# Antibody variants against a Mesangiospermae NTF2 domain-containing protein

The target, an NTF2 domain-containing protein from Mesangiospermae: MEEQVETVGKAFVDHYYHLFDNDRPSLTSLYQPMSMLSFEGQRLEGTENICNKLNQLPFGQCHHAISTIDAQPSSFPGGIMVFVSGSLQLPGQDYPLRFSQMFHLIPAAEGNFFIQNDIFRLNYG

The starting Fv, with heavy (HC) and light (LC) chains each numbered sequentially: VH: EVQLQQSGPELVKPGASVKVSCKASGYTFTSNIIYWVKQSHGKSLEWIGYIVLFNGLTSYNQKFKGKATLTVDKSSSTAFMHLNSLTSEDSAVYYCARQGPGLFEYLLYWGQGTSVTVSS VL: DIVLTQSPASLAVSLGQRATISCKASQSVLLSYLFFLNWYQQKPGQPPKLLIYAATNRASAIPARFSGSGSGTDFTLNIHPVQEEDAATYYCQQSYDVPKTFGGGTKLEIK

The two are predicted to dock like this:
């Protein structure tokens, strides 16, 4: 149902950024060997490459403030497309950075989901 | 099938150290994180920390910083927990565990436990 | 740290009756619309076994006689009808924040 897709999408977004900001190494639990990340145009495939990239980012103890969340069912059975916009506050910076991020979530066992596709962009103007 | 095989029981003297191993096998759609949990006799479970198998990144419960050190041998898919400066308070069963894959965080796969007894 | 307080510490229940176990969190374990609270069963000499995740969802192969519910910071595990193999200690666990924490446990005995 449409409401379940939006509910799962919102819960995923809140969980993802909670982990990113407070427990970044644990993000590895959300990716699989077939997962793909495009980070500012750099394409990475697989849990190890993606999580090493995310943990090596020079973000320090950052904070994601979410402005919008859109969720739709994808053409993959049970799949959910999620689009996020918001701001990213880095330590020692006076002004937050604007960002957009897309996730394609695929059903897993026990009613769970993993990230099939992940696209992150900083928004400049 | 996912399995976690822990090393056998340890009887040690106060002030000594012990190293507990946890070998992971049977990978499918599971997390690459090994969690460590302490259970003192007749008491509840305490989360010690975790280690990521492929890069060795760790997170510790502050209570166990300085007491426990987590390491990994990636080539053998084996995680290790080193406990130093043992006291009777460290006598417990220690479990390693793995999270199920995905959004919900629950410990699905557990090792059989390693009993550590500190006696003088 | 989020403290989970279980009650009762122990209970004895006749075969076929209902066992009700409470877990109270010292702060919300809600993220969006999902509660990050899990329930485990532990029999003597065995590791814990996952029963319920996200407050209400049964893990694979867990019988329907186990059910979870919750509101706010108060969560409940129900076992009905209680069977002989249900004699064990039950733990709630929150995965909302680090350090992850467990309740004190509730020992269920069959009388």
């Amino acid at each position: 149902m449409e409401e379940q897709v939006e509910t799962v999408g919102k819960a995923f977004v809140d969980h993802y950024y909670h982990l990113f900001d407070n427990d970044r190494p644990s993000l590895t639990s959300l990716y699989q060997p077939m997962s793909m990340l495009s980070f500012e145009g750099q394409r990475l495939e697989g849990t190890e490459n993606i999580c090493n990239k995310l943990n090596q980012l020079p973000f320090g103890q950052c904070h994601h403030a979410i402005s919008t969340i859109d969720a739709q069912p994808s053409s993959f059975p049970g799949g959910i497309m999620v689009f996020v916009s918001g701001s990213l506050q880095l330590p020692g910076q006076d002004y937050p950075l604007r960002f957009s991020q897309m996730f394609h979530l695929i059903p897993a066992a026990e009613g769970n989901f993993f990230i099939q596709n992940d696209i992150f962009r900083l928004n400049y103007g | 099938e996912v399995q976690l095989q822990q090393s056998g029981p340890e009887l040690v003297k106060p002030g000594a150290s012990v190293k507990v191993s946890c070998k992971a096998s049977g990978y499918t759609f599971t997390s690459n994180i090994i969690y460590w949990v302490k259970q003192s006799h007749g008491k509840s479970l305490e989360w010690i920390g975790y280690i990521v198998l492929f890069n060795g990144l760790t997170s510790y419960n502050q209570k166990f910083k300085g007491k426990a050190t987590l390491t990994v041998d990636k080539s053998s898919s084996t995680a290790f927990m080193h406990l130093n400066s043992l006291t009777s308070e460290d006598s417990a069963v220690y479990y390693c565990a793995r999270q199920g894959p995905g959004l919900f965080e629950y410990l699905l796969y557990w090792g059989q436990g390693t009993s550590v007894t500190v006696s003088s | 740290d989020i403290v989970l307080t279980q009650s009762p510490a122990s209970l004895a229940v006749s075969l076929g009756q209902r066992a009700t176990i409470s877990c109270k969190a010292s702060q919300s374990v809600l993220l969006s619309y999902l509660f990050f609270l899990n329930w485990y069963q532990q029999k003597p000499g065995q590791p814990p076994k996952l029963l319920i995740y996200a407050a209400t969802n049964r893990a694979s192969a867990i019988p329907a006689r186990f059910s979870g519910s919750g509101s706010g910071t108060d969560f409940t595990l129900n076992i009905h009808p209680v069977q002989e193999e249900d004699a064990a200690t039950y733990y709630c666990q929150q995965s909302y924040d680090v350090p992850k924490t467990f309740g004190g446990g509730t020992k269920l005995e069959i009388k």

All structures and effects on binding described here come from computation, not experiment.

## Variant 1

How does HC S31N + HC L57I + LC F36N compare with the starting design, the initial reference?

Computed binding stays about level, so the reference stands. In CDR-H1, N31 only grazes target S29, which serine rested against. In CDR-H2, I57 covers target P25 and N55 as leucine did. In CDR-L1, N36 gives up the ring's contact with target H15, at no evident net cost.

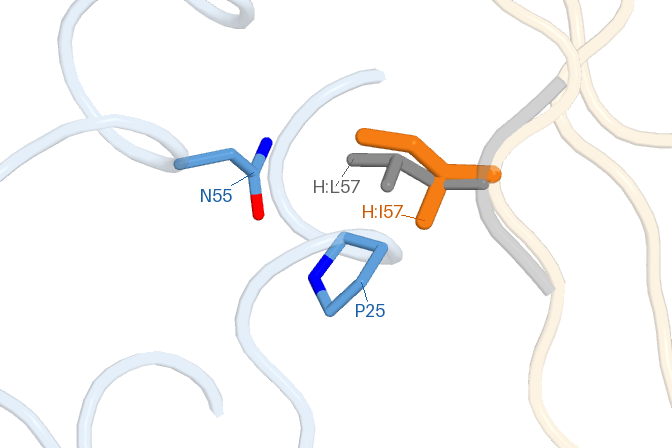
HC L57I beside target P25 and N55, with the old side chain gray, the new one orange and target residues blue. Each close-up shows one of several predicted models, with close polar atoms joined by dashes; some don't hold up in repeat predictions, and the text doesn't count them.

## Variant 2

What follows from HC N55L in CDR-H2?

Computed binding goes down, and the substitution is dropped. Asparagine hydrogen-bonds to target N52, whereas leucine only lies against C51 and N52. Neighboring HC F54 also loses target T28. This patch of helix seems to prefer a polar partner.

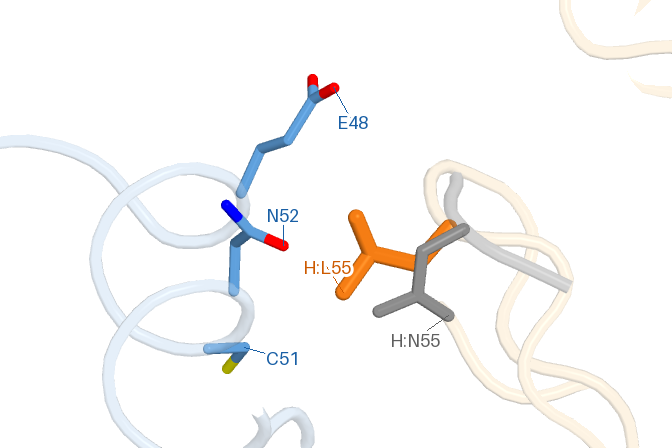
HC N55L with target E48, C51 and N52.

## Variant 3

Does LC D97E in CDR-L3 make a difference?

Computed binding hardly moves, and D97 stays. Aspartate only brushes target H18, and the longer glutamate finds no lasting partner, so there is apparently little to lose.

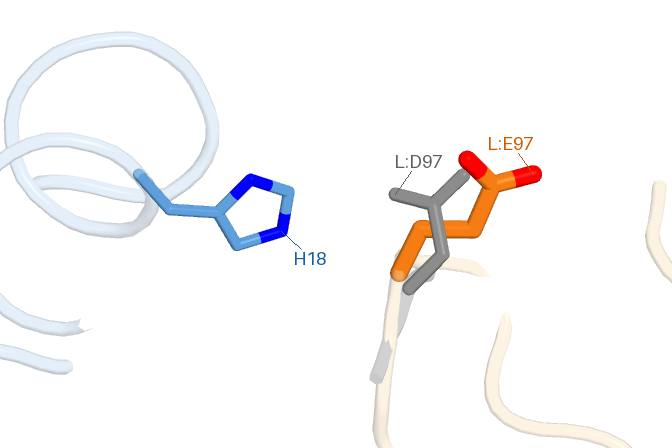
LC D97E near target H18.

## Variant 4

How does HC L57M + HC P101Y fare?

Computed binding holds steady, and neither substitution is kept. M57 retains target P25 and N55. In CDR-H3, Y101 preserves proline's backbone hydrogen bond to target N112 and reaches A108. Meanwhile, HC S31 loses target S29 and HC V52 loses P25, possibly offsetting that gain.

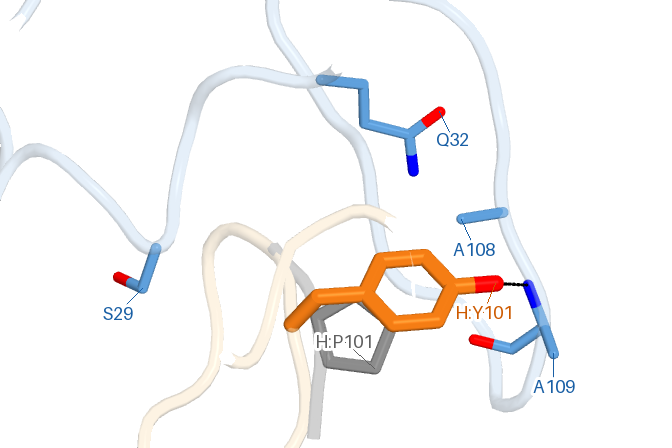
HC P101Y with target S29, Q32, A108 and A109.

## Variant 5

What does LC Y33F do in CDR-L1?

It leaves computed binding much the same, and the reference stands. Either ring rests on target T7, suggesting that the hydroxyl contributes little.

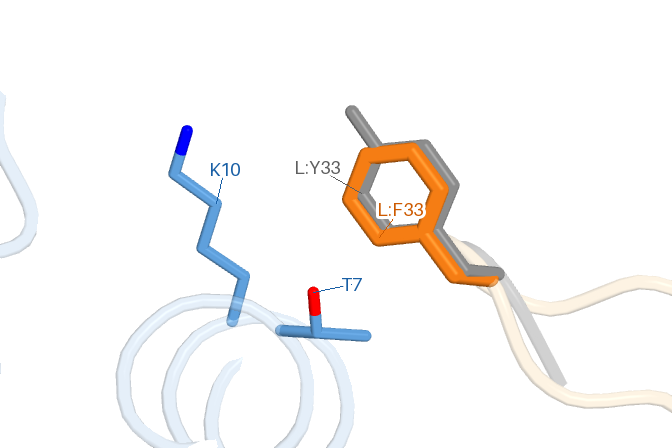
LC Y33F with target T7 and K10.

## Variant 6

What is the effect of HC L57M + HC S59Y + LC Y33T?

Computed binding is essentially unchanged, so nothing carries forward. M57 again covers target P25 and N55. In CDR-H2, Y59 loses serine's faint contact with target D23, while LC T33 only skims T7 and A11. HC F54 gains target N52, but HC V52 loses P25 and T28, and HC Y50 loses its hydrogen bond to the S26 backbone. These shifts appear tolerable together.

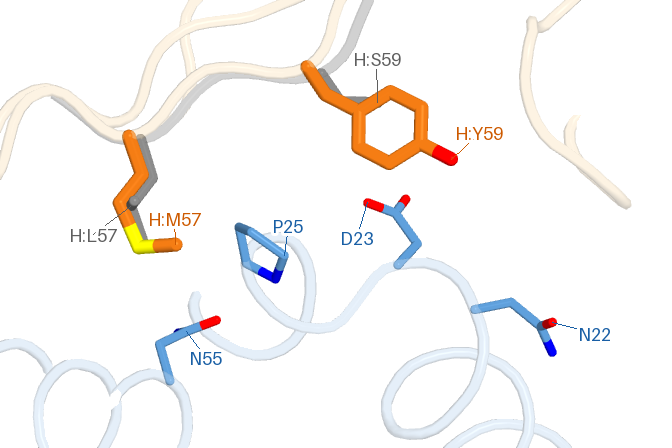
HC L57M and HC S59Y with target N22, D23, P25 and N55.

## Variant 7

Where does HC V52W + LC Y53L + LC V98W lead?

Computed binding goes down sharply, and the variant is discarded. No reliable bound arrangement emerges, so only the old contacts can be described. HC V52 in CDR-H2 sits against target P25 and T28, where tryptophan may be too bulky. Framework LC Y53 rests on target E110 and hydrogen-bonds to its backbone, which leucine's side chain cannot do. LC V98 in CDR-L3 grazes target D23. Any of the three could be responsible.

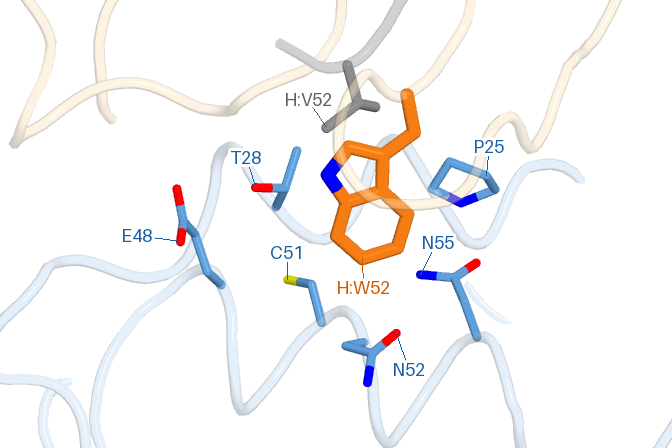
HC V52W with target P25, T28, E48, C51, N52 and N55.

## Variant 8

What happens with HC Y50P + LC S32G?

Computed binding goes far down, with no dependable model of the complex, and the reference stands. HC Y50 in CDR-H2 lies against target D23 and P25, hydrogen-bonding to D23 and the S26 backbone. LC S32 in CDR-L1 touches target A11 and hydrogen-bonds to D14. Both hydroxyls disappear, and proline may distort the backbone, but the effects cannot be separated.

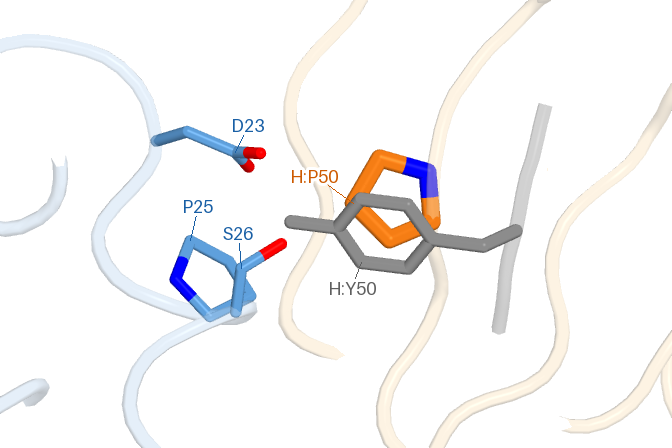
HC Y50P with target D23, P25 and S26.

## Variant 9

How does HC P101G + LC Y96L compare?

Computed binding goes up, making this the new reference. HC G101 keeps the backbone hydrogen bond to target N112. In CDR-L3, L96 keeps its backbone bond to target H18 and now also nestles against that residue. HC Y50 loses its bond to the target S26 backbone. Glycine's flexibility or leucine's fit may help, though neither is tested alone.

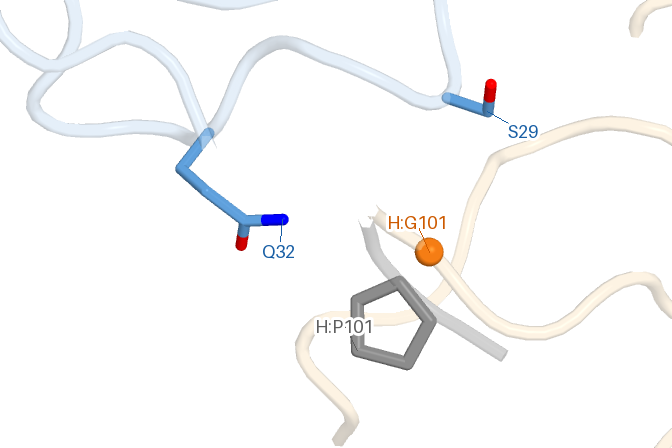
HC P101G with target S29 and Q32.

## Variant 10

What comes of HC L103M in CDR-H3?

Computed binding goes up, and M103 joins the reference. Leucine lies against target F12 and H15, whereas methionine contacts A11, F12 and F113. Backbone hydrogen bonds to H15 and N112 persist, though the one to F113 is lost. The longer, flexible side chain probably fits this hydrophobic pocket between helix and strand better.

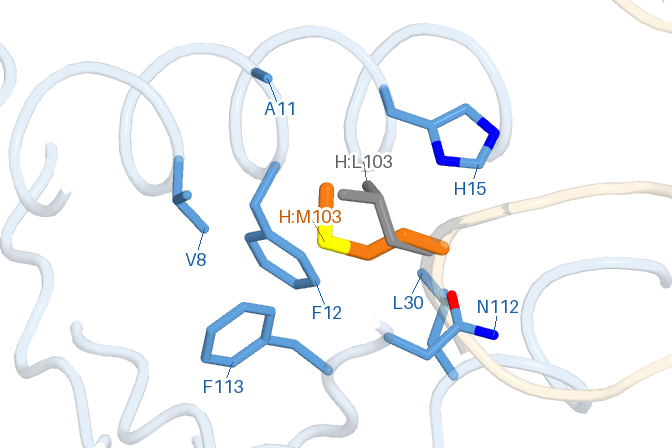
HC L103M with target V8, A11, F12, H15, L30, N112 and F113.

## Variant 11

How does HC F54L + HC M103V + HC E105S fare?

Computed binding goes down steeply, so all three are dropped. In CDR-H2, L54 contacts target T47 and E48 but loses the ring's hold on T28 and C51. V103 rests only on target F12, although it regains the backbone bond to F113. In CDR-H3, S105 scarcely reaches target H15, which glutamate hydrogen-bonded to and lay against. HC Y106 gains a bond to target N112, while LC S32 loses A11. Shrinking three side chains plausibly leaves the interface underfilled.

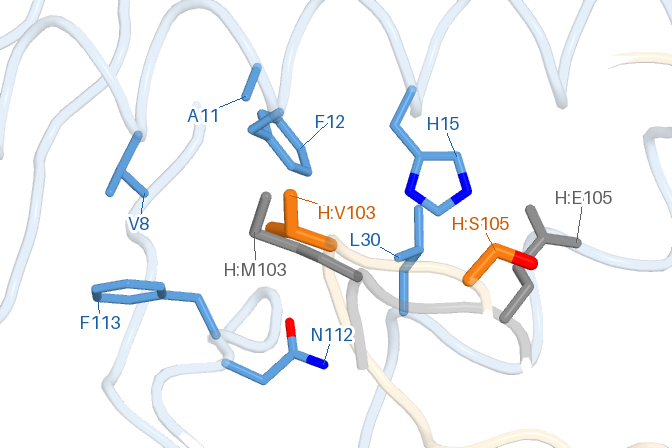
HC M103V and HC E105S with target V8, A11, F12, H15, L30, N112 and F113.

## Variant 12

Does LC Y33S change anything?

Computed binding stays roughly where it was, and Y33 remains. Serine only brushes target T7 and A11, so the ring's contact with T7 looks dispensable.

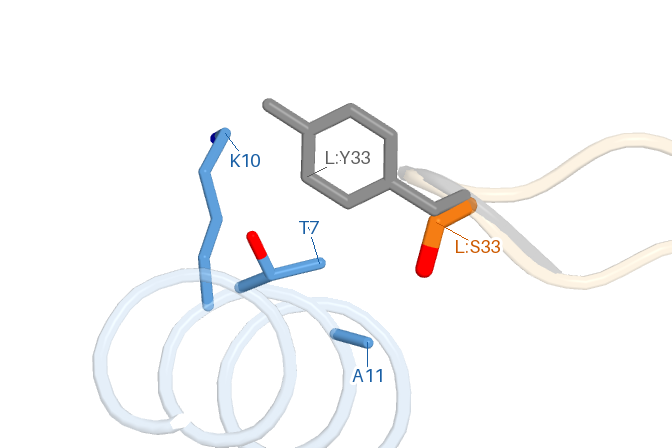
LC Y33S with target T7, K10 and A11.

## Variant 13

What results from LC S32T + LC Y33Q?

Down goes computed binding, and the reference stands. T32 keeps target A11 and the hydrogen bond to D14, and adds K10. Q33 only grazes target T7, much as the tolerated serine did. HC M103 and HC Y106 gain hydrogen bonds to target F113 and N112, respectively. The contacts do not explain the decline.

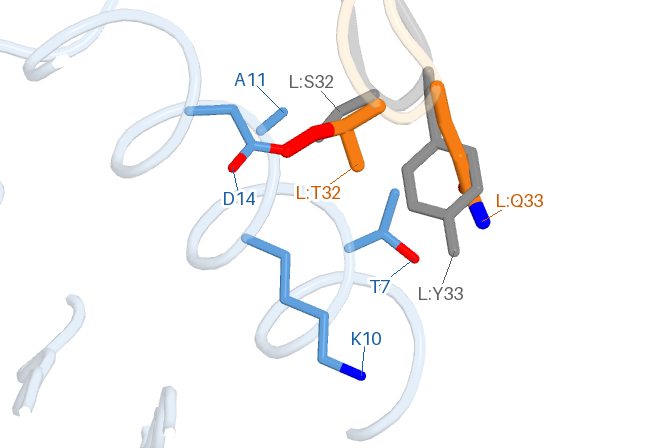
LC S32T and LC Y33Q with target T7, K10, A11 and D14.

## Variant 14

What is the effect of HC L57I + LC F36Y + LC V98L?

Computed binding goes up, and all three enter the reference. HC I57 retains target P25 and N55. LC Y36 keeps a ring against target H15 and adds a hydrogen bond to it. LC L98 settles against target D23, which valine hardly reached. HC Y106 gains a bond to target N112, while HC M103 loses its contact with F113. The new LC contacts are plausible contributors, but no substitution is isolated.

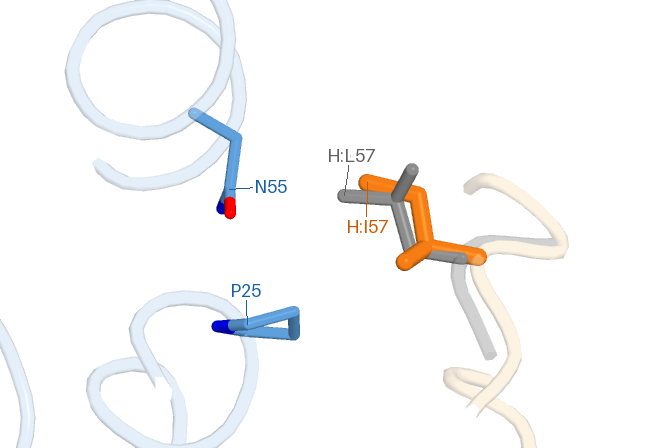
HC L57I with target P25 and N55.

## Variant 15

What does LC T56S do in CDR-L2?

Computed binding shows no real change, and T56 stays. Neither side chain makes a lasting contact with the target.

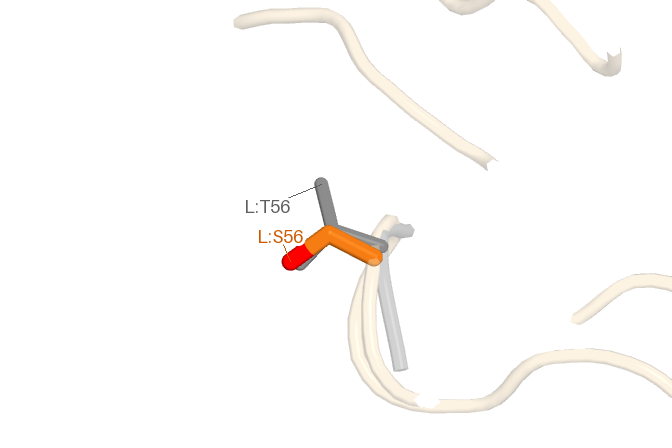
LC T56S, with no target residue close enough to draw.

## The final design and what the target favors

Variant 14 is the best overall, with computed binding far above the start and a confidently modelled interface. It carries HC L57I + HC P101G + HC L103M + LC F36Y + LC Y96L + LC V98L.

Its sequence: VH: EVQLQQSGPELVKPGASVKVSCKASGYTFTSNIIYWVKQSHGKSLEWIGYIVLFNGITSYNQKFKGKATLTVDKSSSTAFMHLNSLTSEDSAVYYCARQGGGMFEYLLYWGQGTSVTVSS VL: DIVLTQSPASLAVSLGQRATISCKASQSVLLSYLFYLNWYQQKPGQPPKLLIYAATNRASAIPARFSGSGSGTDFTLNIHPVQEEDAATYYCQQSLDLPKTFGGGTKLEIK

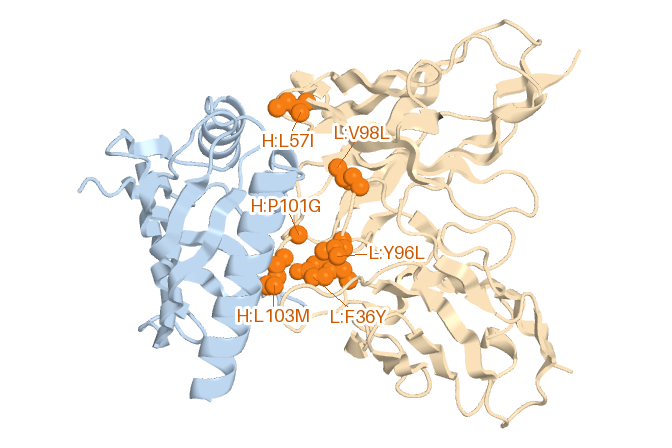
The whole final complex, with the target pale blue, the binder pale orange and side chains that differ from the start as orange spheres.

The predictions favor methionine at HC 103, against target A11, F12 and H15, with the CDR-H3 backbone hydrogen-bonding to target S29, H15 and N112. They also favor asparagine over leucine at HC 55, opposite target N52. Both preferences rest on single substitutions.

In combination, they favor glycine at HC 101, tyrosine at LC 36 for target H15, and leucines at LC 96 and LC 98 for target H18 and D23. HC 57 accepts leucine, isoleucine or methionine over target P25, and LC 33 tolerates large and small side chains.

The predictions argue against shrinking HC F54, M103 and E105 together, and against pairing LC S32T with LC Y33Q. They also favor keeping the hydrogen-bonding HC Y50, LC S32 and LC Y53 and the compact HC V52, although each is replaced only alongside other substitutions.